Antibody variants against a CdiI immunity protein domain

The surface this antibody covers is mostly helical, with an adjoining loop, and mixes aromatic side chains with charged and polar ones. It belongs to a CdiI immunity protein domain-containing protein from Bacillaceae.

Target sequence: MNDRDYIYEKLSDFLGGTFHQAMETQEKALHEFIEEAHKICIENTINYITAFLNSNLSTEKKEEFIEYYTDIYFPALKLAPLEWLEQTGETLKQALKNT

Starting antibody Fv: VH: EVQLVQSGAEVKKPGASVKVSCKASGYTLTSYVMHWVRQAPGQGLEWIGGIFARFDLTFYRRKFQGRVTMTADTSTSTVYMELSSLRSEDTAVYYCAREMKGPRLTLPYWGQGTLVTVSS VL: DVQVTQSPSSLSASVGDRVTITCRSSQSLQYNGGVNFLSWYLHKPGKAPQLLIYEASKRASGVPDRFSGSGSGTDFTLTISSLQPEDFATYYCQQPLIPPTTFGQGTKVEIK

Predicted complex (target, then binder):
Amino acid sequence: MNDRDYIYEKLSDFLGGTFHQAMETQEKALHEFIEEAHKICIENTINYITAFLNSNLSTEKKEEFIEYYTDIYFPALKLAPLEWLEQTGETLKQALKNT
Amino acid sequence: EVQLVQSGAEVKKPGASVKVSCKASGYTLTSYVMHWVRQAPGQGLEWIGGIFARFDLTFYRRKFQGRVTMTADTSTSTVYMELSSLRSEDTAVYYCAREMKGPRLTLPYWGQGTLVTVSS
Amino acid sequence: DVQVTQSPSSLSASVGDRVTITCRSSQSLQYNGGVNFLSWYLHKPGKAPQLLIYEASKRASGVPDRFSGSGSGTDFTLTISSLQPEDFATYYCQQPLIPPTTFGQGTKVEIK
């Protein structure tokens, strides 16, 4: 498995494992991940998000990937999936600063 | 209605290759990961790999790396799995299975299976 | 590879019985405080496998209420509350979290 495939696999684990059908809200789901995950897992997730955002996939494909792996209804958030992922990455970075 | 229809049974000699097809209907082929799982006689289920054609991603179990190739033909809505350098232990029923969105490797839709027999 | 081990390997039961099958994983299947990644399948000879349960406890579309899943971490249970004639089959658990995905060895539920 090459480095690109590994990043997609790990990002899909984060998205599907955190923002699943049984979550209450995406905001609460993210808060729970921050509280439960080890610091190194948060750091790695930030790296997977960053690599994905900088990948050569089109905006359309990036957003389809995010929608495939989350149970989030983005119109209700009034954010595009890619904007949401960028904000999620920033939230994780801030969480690390507070440790 | 999602349907996965596989090609017919194959009999092969050791060292040959086999290419099994899986024709999908009821959804857009490239929008979901398609997996291949096999079951040897008297054994459990074994994952081989998967293809997410929209993103040009293939995932192969390490033991099959170098012997398996998965491809998709969107014009015919068909996924192929080719397994080369066949051995007798490759005798199995081979299934294609479509992933659901959200949880990875969660497989609500399966093909009917293709028996591949490898014998000298 | 992560091993998932089922118990029992086989059992005999009558229509109407409550049946319990367990699956134990060699590693935790809980994703960082989130979902427990464990699926259950039903398989009859000559038929395609059928997804019953995913994320440890979620019933797949069209699966009857008599099927339920529970558990977390390393220990999981499939329960059939009242066995029906169509439920005599082999049941497999599957961990989809830790590559490569692996299936249990199966539990054969036979008519008594």

Every structure and outcome here is a computed prediction, with no binding measurement behind it. HC and LC mark the antibody's heavy and light chain residues, and unprefixed residues belong to the target. Numbering is sequential along each chain. Each step mutates the reference, meaning the best design so far, and is compared with it.

Step 1. What does LC P99S do in CDR-L3?

Result: A predicted gain, and the variant becomes the reference. Proline has no steady target contact, whereas serine hydrogen-bonds to Glu9. HC Arg104 and LC Asn32 also gain bonds to the backbones of Ser12 and Thr18, respectively, while HC Gly102 loses its backbone bond to Tyr68. The benefit may reflect both the new polar contact and a resettling of the interface.

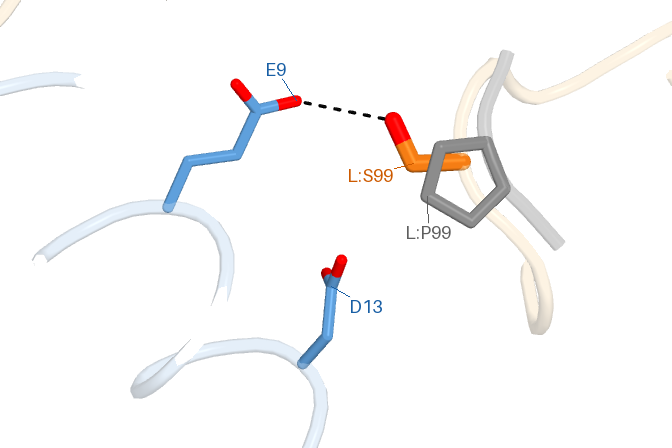
LC P99S near Glu9 and Asp13, with the old binder laid onto the new pose, the old side chain gray, the new one orange and target residues blue. Only one of the repeated predictions is pictured each time, with dashes for its possible hydrogen bonds; a bond that most other predictions lack is treated as absent in the text.

Step 2. How does HC Y32E fare in CDR-H1?

Result: It underperforms badly in silico. The original tyrosine only grazes Tyr68. Glutamate rests against that ring, but HC Val33 and HC Lys101 stop doing so. A carboxylate may be a poor substitute for an aromatic group that supports the neighboring loops.

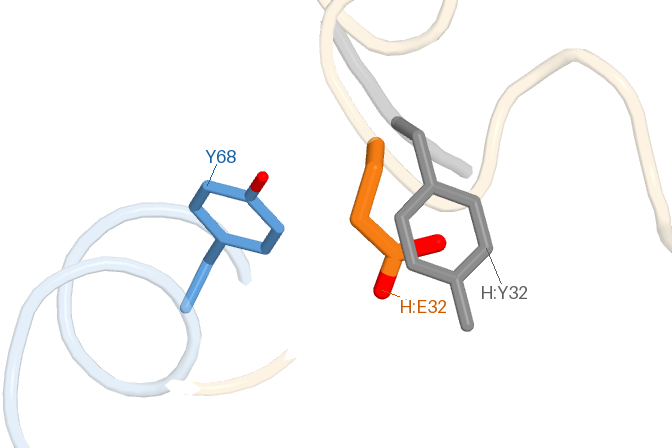
HC Y32E beside Tyr68.

Step 3. What follows from LC F37H in CDR-L1?

Result: The prediction is about level, so the reference stays. Phenylalanine lies against His20, while the smaller histidine just brushes it. Loosening this contact seems to cost little here.

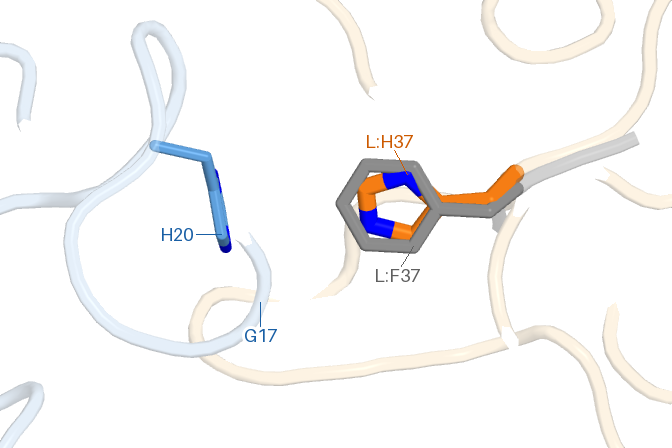
LC F37H with Gly17 and His20.

Step 4. What is the effect of HC F59L in CDR-H2?

Result: The mutation is expected to hurt. Leucine keeps the packing against Glu9 and adds contact with Met1, so the contacts do not readily explain the loss.

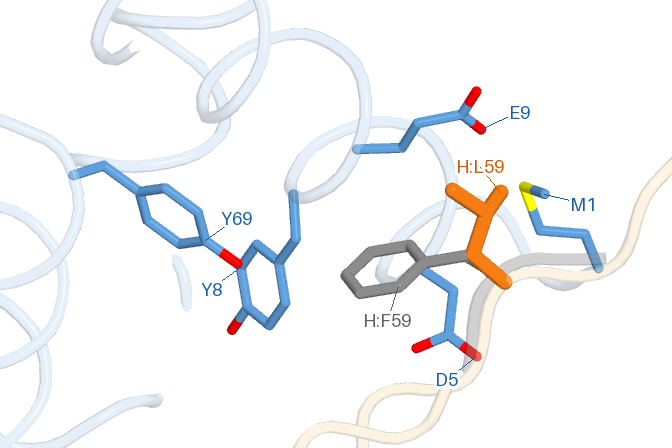
HC F59L among Met1, Asp5, Tyr8, Glu9 and Tyr69.

Step 5. How does HC R54Q, in CDR-H2, compare?

Result: It roughly ties the reference in silico and is not kept. Arginine forms a salt bridge with Glu64 but sits against the similarly charged Lys61. Glutamine hydrogen-bonds to Glu64 and, through its backbone, to Lys61. Lost attraction and relieved repulsion may cancel.

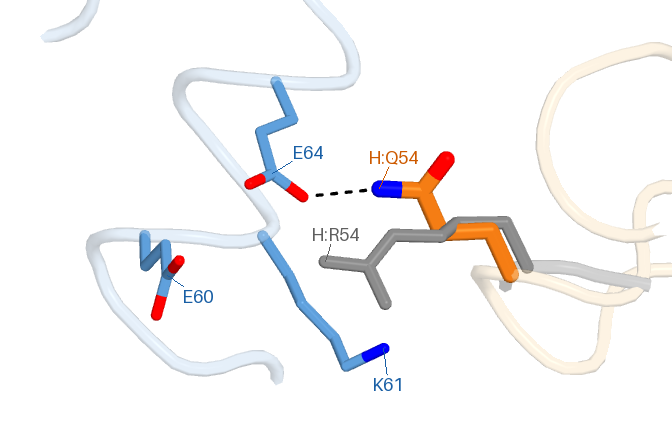
HC R54Q with Glu60, Lys61 and Glu64.

Step 6. What happens when HC F52Y adds a hydroxyl in CDR-H2?

Result: A large predicted loss. Phenylalanine nestles against Tyr68 and Tyr69, whereas the tyrosine variant cannot be placed reliably on the target. This aromatic patch may lack room or a partner for the hydroxyl, though there are no dependable new contacts to confirm it.

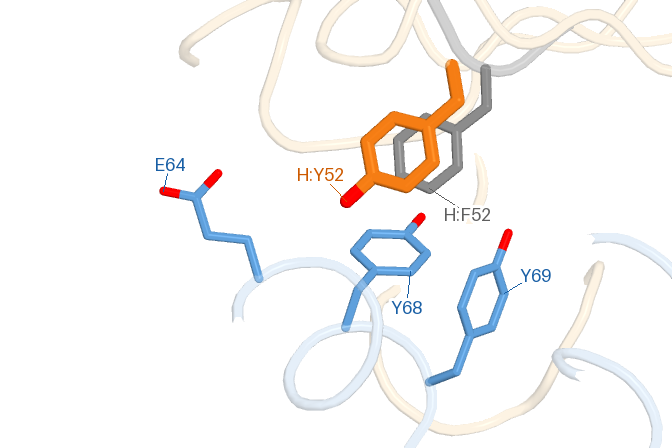
HC F52Y with Glu64, Tyr68 and Tyr69.

Step 7. What does LC N32S do in CDR-L1?

Result: The variant outperforms the reference in silico and replaces it. Asparagine hydrogen-bonds to His20 and the Thr18 backbone, and packs against both residues and Ala29. Serine gives up that packing but keeps both bonds and adds one from its own backbone to His20. The shorter side chain probably lets the two loops align better.

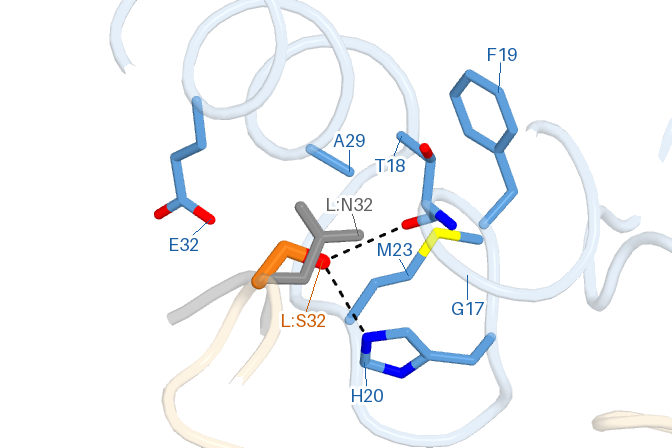
LC N32S near Thr18, His20 and Ala29.

Step 8. How does HC P103R fare in CDR-H3?

Result: It is expected to help and is carried forward. Proline simply rests against Gln21, while arginine, a hydrogen-bond donor, also bonds to it. Elsewhere, HC Lys101 leaves Tyr68 and the LC Ser99 backbone gains bonds to Lys10 and Asp13, so the benefit may not be purely local.

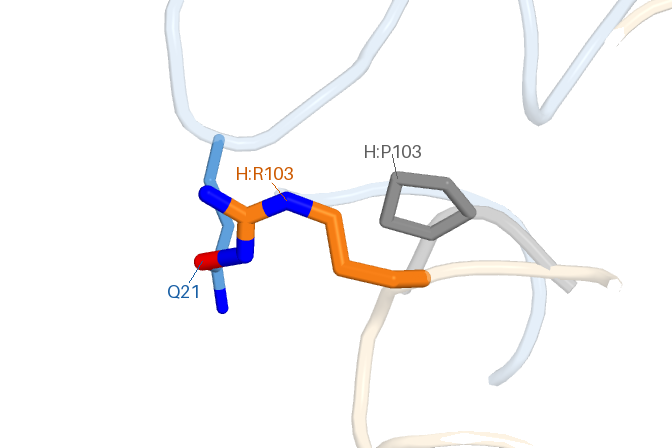
HC P103R beside Gln21.

Step 9. What comes of reversing a CDR-H2 charge with HC R54D?

Result: This variant is expected to be a much weaker binder. Aspartate makes a backbone hydrogen bond to Lys61, but nothing replaces the salt bridge to Glu64, and LC Ser99 loses its backbone bonds to Lys10 and Asp13. Since neutral glutamine is tolerated, the likely trouble is a short, negative side chain near Glu64.

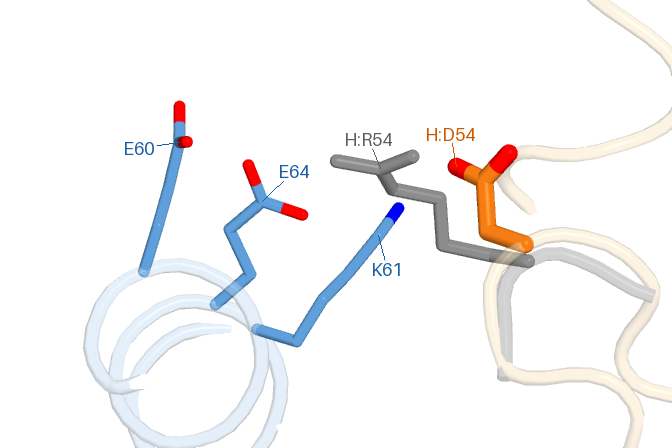
HC R54D with Glu60, Lys61 and Glu64.

Step 10. What happens when LC Y31G removes a CDR-L1 side chain?

Result: The variant is expected to be a stronger binder and becomes the reference. Tyrosine leans on Gly17, while glycine hardly reaches Gly17 or His20. Next door, however, LC Ser32 gains a backbone-to-backbone bond with Gly17 and packs against Thr18. Removing the ring may allow a closer approach, outweighing the lost bond between LC Ser99 and Glu9.

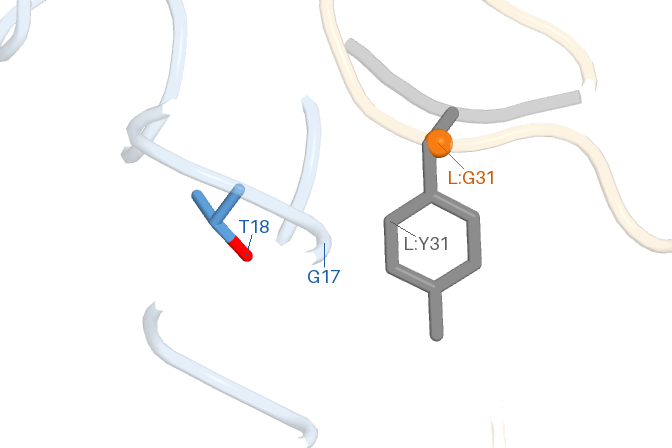
LC Y31G with Gly17 and Thr18.

Step 11. What is the effect of HC L57D in CDR-H2?

Result: The predicted loss is large. Leucine fits against Asp5, Tyr8 and Phe65, and the aspartate variant yields no trustworthy binding arrangement. A negative charge beside Asp5 and these aromatic rings is plausibly unfavorable.

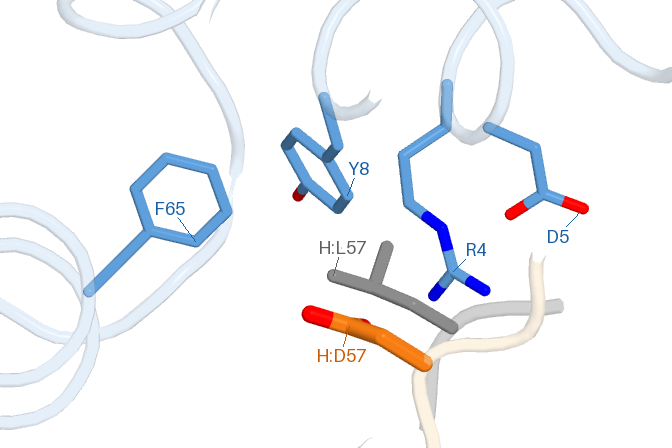
HC L57D with Arg4, Asp5, Tyr8 and Phe65.

Step 12. How does a positive charge fare there, with HC L57R?

Result: It underperforms by a wide margin in silico. Of leucine's partners, arginine retains only Tyr8. The backbones of HC Asp56 and HC Thr58 lose their bonds to Arg4 and Asp5, and HC Phe52 leaves Tyr69. Despite some new contacts elsewhere, the long, charged side chain appears to unsettle CDR-H2.

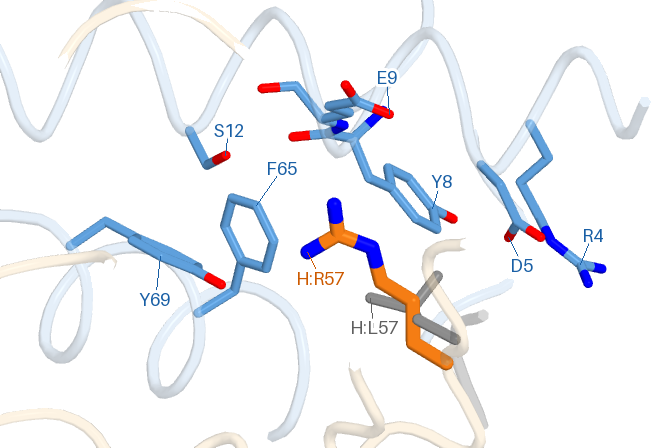
HC L57R among Arg4, Asp5, Tyr8, Phe65 and Tyr69.

Step 13. What does LC F37Y do in CDR-L1?

Result: It is expected to hurt considerably. Phenylalanine now packs against Gly17 and His20, whereas tyrosine only skims them and Gly16. Bonds from HC Thr58 to Asp5 and LC Ser99 to Lys10 also disappear. Because the smaller histidine is tolerated, albeit in an earlier reference, extra bulk seems a likelier cause than polarity.

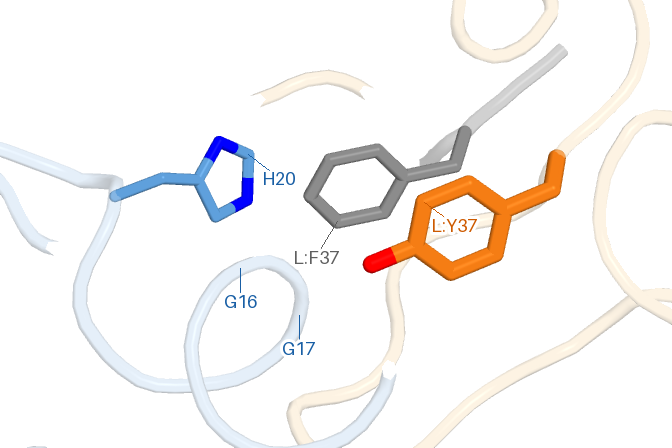
LC F37Y with Gly16, Gly17 and His20.

Step 14. How does HC L57N, in CDR-H2, compare?

Result: A steep predicted loss. Asparagine hydrogen-bonds to Asp5 and still meets Tyr8, but contact with Phe65 goes, and HC Thr58 and HC Phe59 lose contacts with Asp5. Alongside the aspartate and arginine results, this suggests that a polar bond cannot replace leucine's hydrophobic fit.

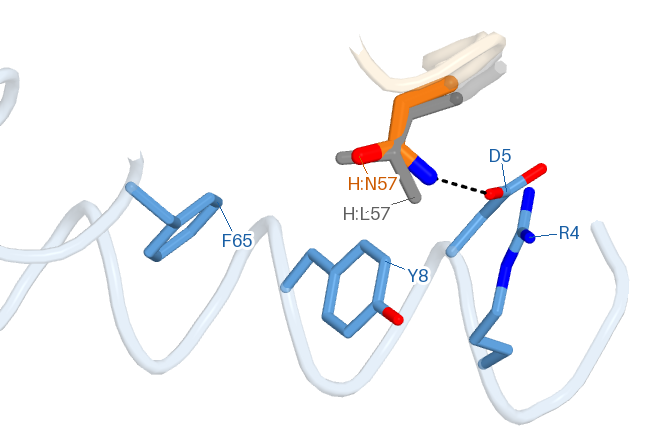
HC L57N with Arg4, Asp5, Tyr8 and Phe65.

Step 15. What follows from HC S31N in CDR-H1?

Result: Essentially no predicted change, and the reference stands. Both residues only graze Tyr68, as suits a position on the rim. A new bond from HC Gln65 to the Met1 backbone brings no evident benefit.

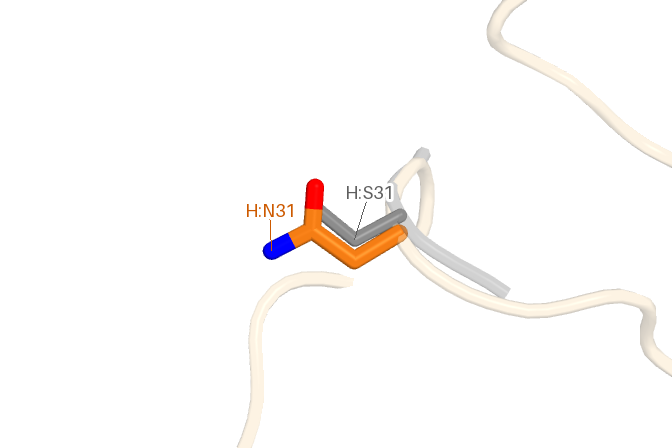
HC S31N, with no target residue close enough to draw.

Step 16. What is the effect of HC R104E in CDR-H3?

Result: The variant is expected to be a far weaker binder. Arginine forms a salt bridge with Asp13, bonds to the Ser12 backbone and packs against both residues and Tyr69. Glutamate holds no lasting target contact, probably because it is shorter and is repelled by Asp13.

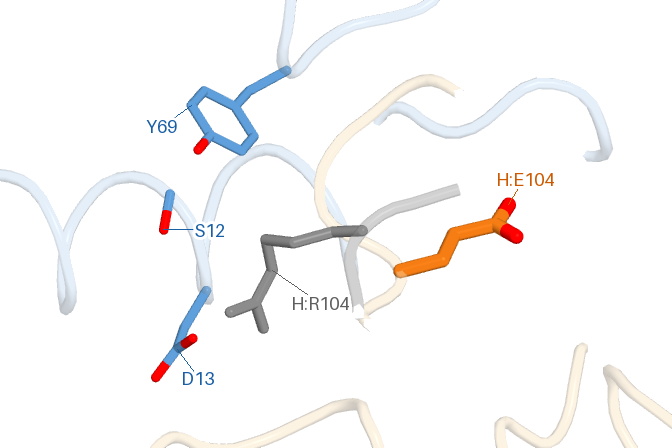
HC R104E with Ser12, Asp13 and Tyr69.

Step 17. How does LC L97Y fare in CDR-L3?

Result: It performs about the same in silico and is not kept. Leucine lightly touches Asp13 and Gly17. Tyrosine settles against Gly17, but that contact apparently adds little.

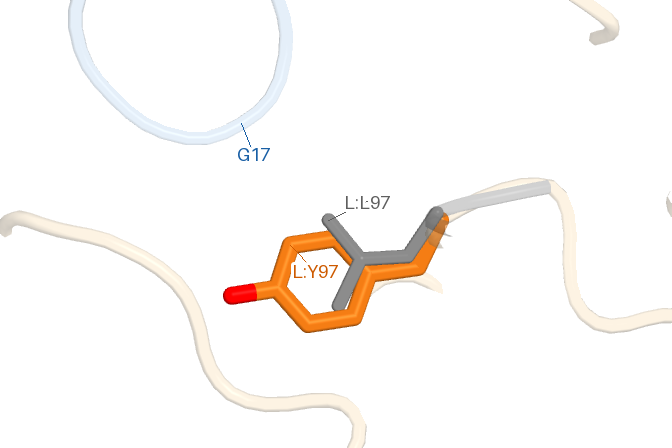
LC L97Y beside Gly17.

The best design overall combines LC Y31G + LC N32S + LC P99S + HC P103R. It far outperforms the starting antibody in silico, and its interface is predicted with confidence.

Final antibody Fv: VH: EVQLVQSGAEVKKPGASVKVSCKASGYTLTSYVMHWVRQAPGQGLEWIGGIFARFDLTFYRRKFQGRVTMTADTSTSTVYMELSSLRSEDTAVYYCAREMKGRRLTLPYWGQGTLVTVSS VL: DVQVTQSPSSLSASVGDRVTITCRSSQSLQGSGGVNFLSWYLHKPGKAPQLLIYEASKRASGVPDRFSGSGSGTDFTLTISSLQPEDFATYYCQQPLISPTTFGQGTKVEIK

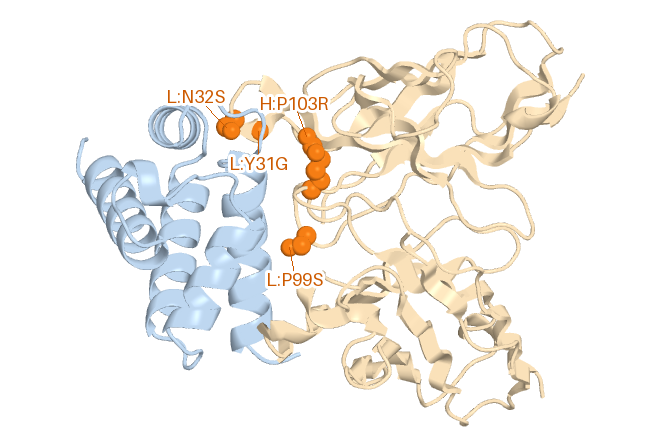
The whole final complex, with the target pale blue, the binder pale orange and the side chains that differ from the start as orange spheres.

On this target, the predictions favor hydrophobic CDR-H2 side chains against the helices: HC Phe52 on Tyr68 and Tyr69, HC Leu57 on Asp5, Tyr8 and Phe65, and HC Phe59 along Asp5 and Glu9. HC Phe55 and HC Glu99 also contact the helices but are untested. HC position 54 suits a donor that reaches Glu64, either arginine or glutamine. In CDR-H3, arginine is favored at HC 103, bonding to Gln21, and at HC 104, pairing with Asp13.

In the light chain, the predictions favor small residues: LC Gly31 and LC Ser32 against the stretch from Gly17 to His20, and LC Ser99 bonding to Lys10 and Asp13. They argue against acidic side chains at HC 32, 54 and 104, polar or charged ones at HC 57, leucine at HC 59, and an added hydroxyl on HC Phe52 or LC Phe37.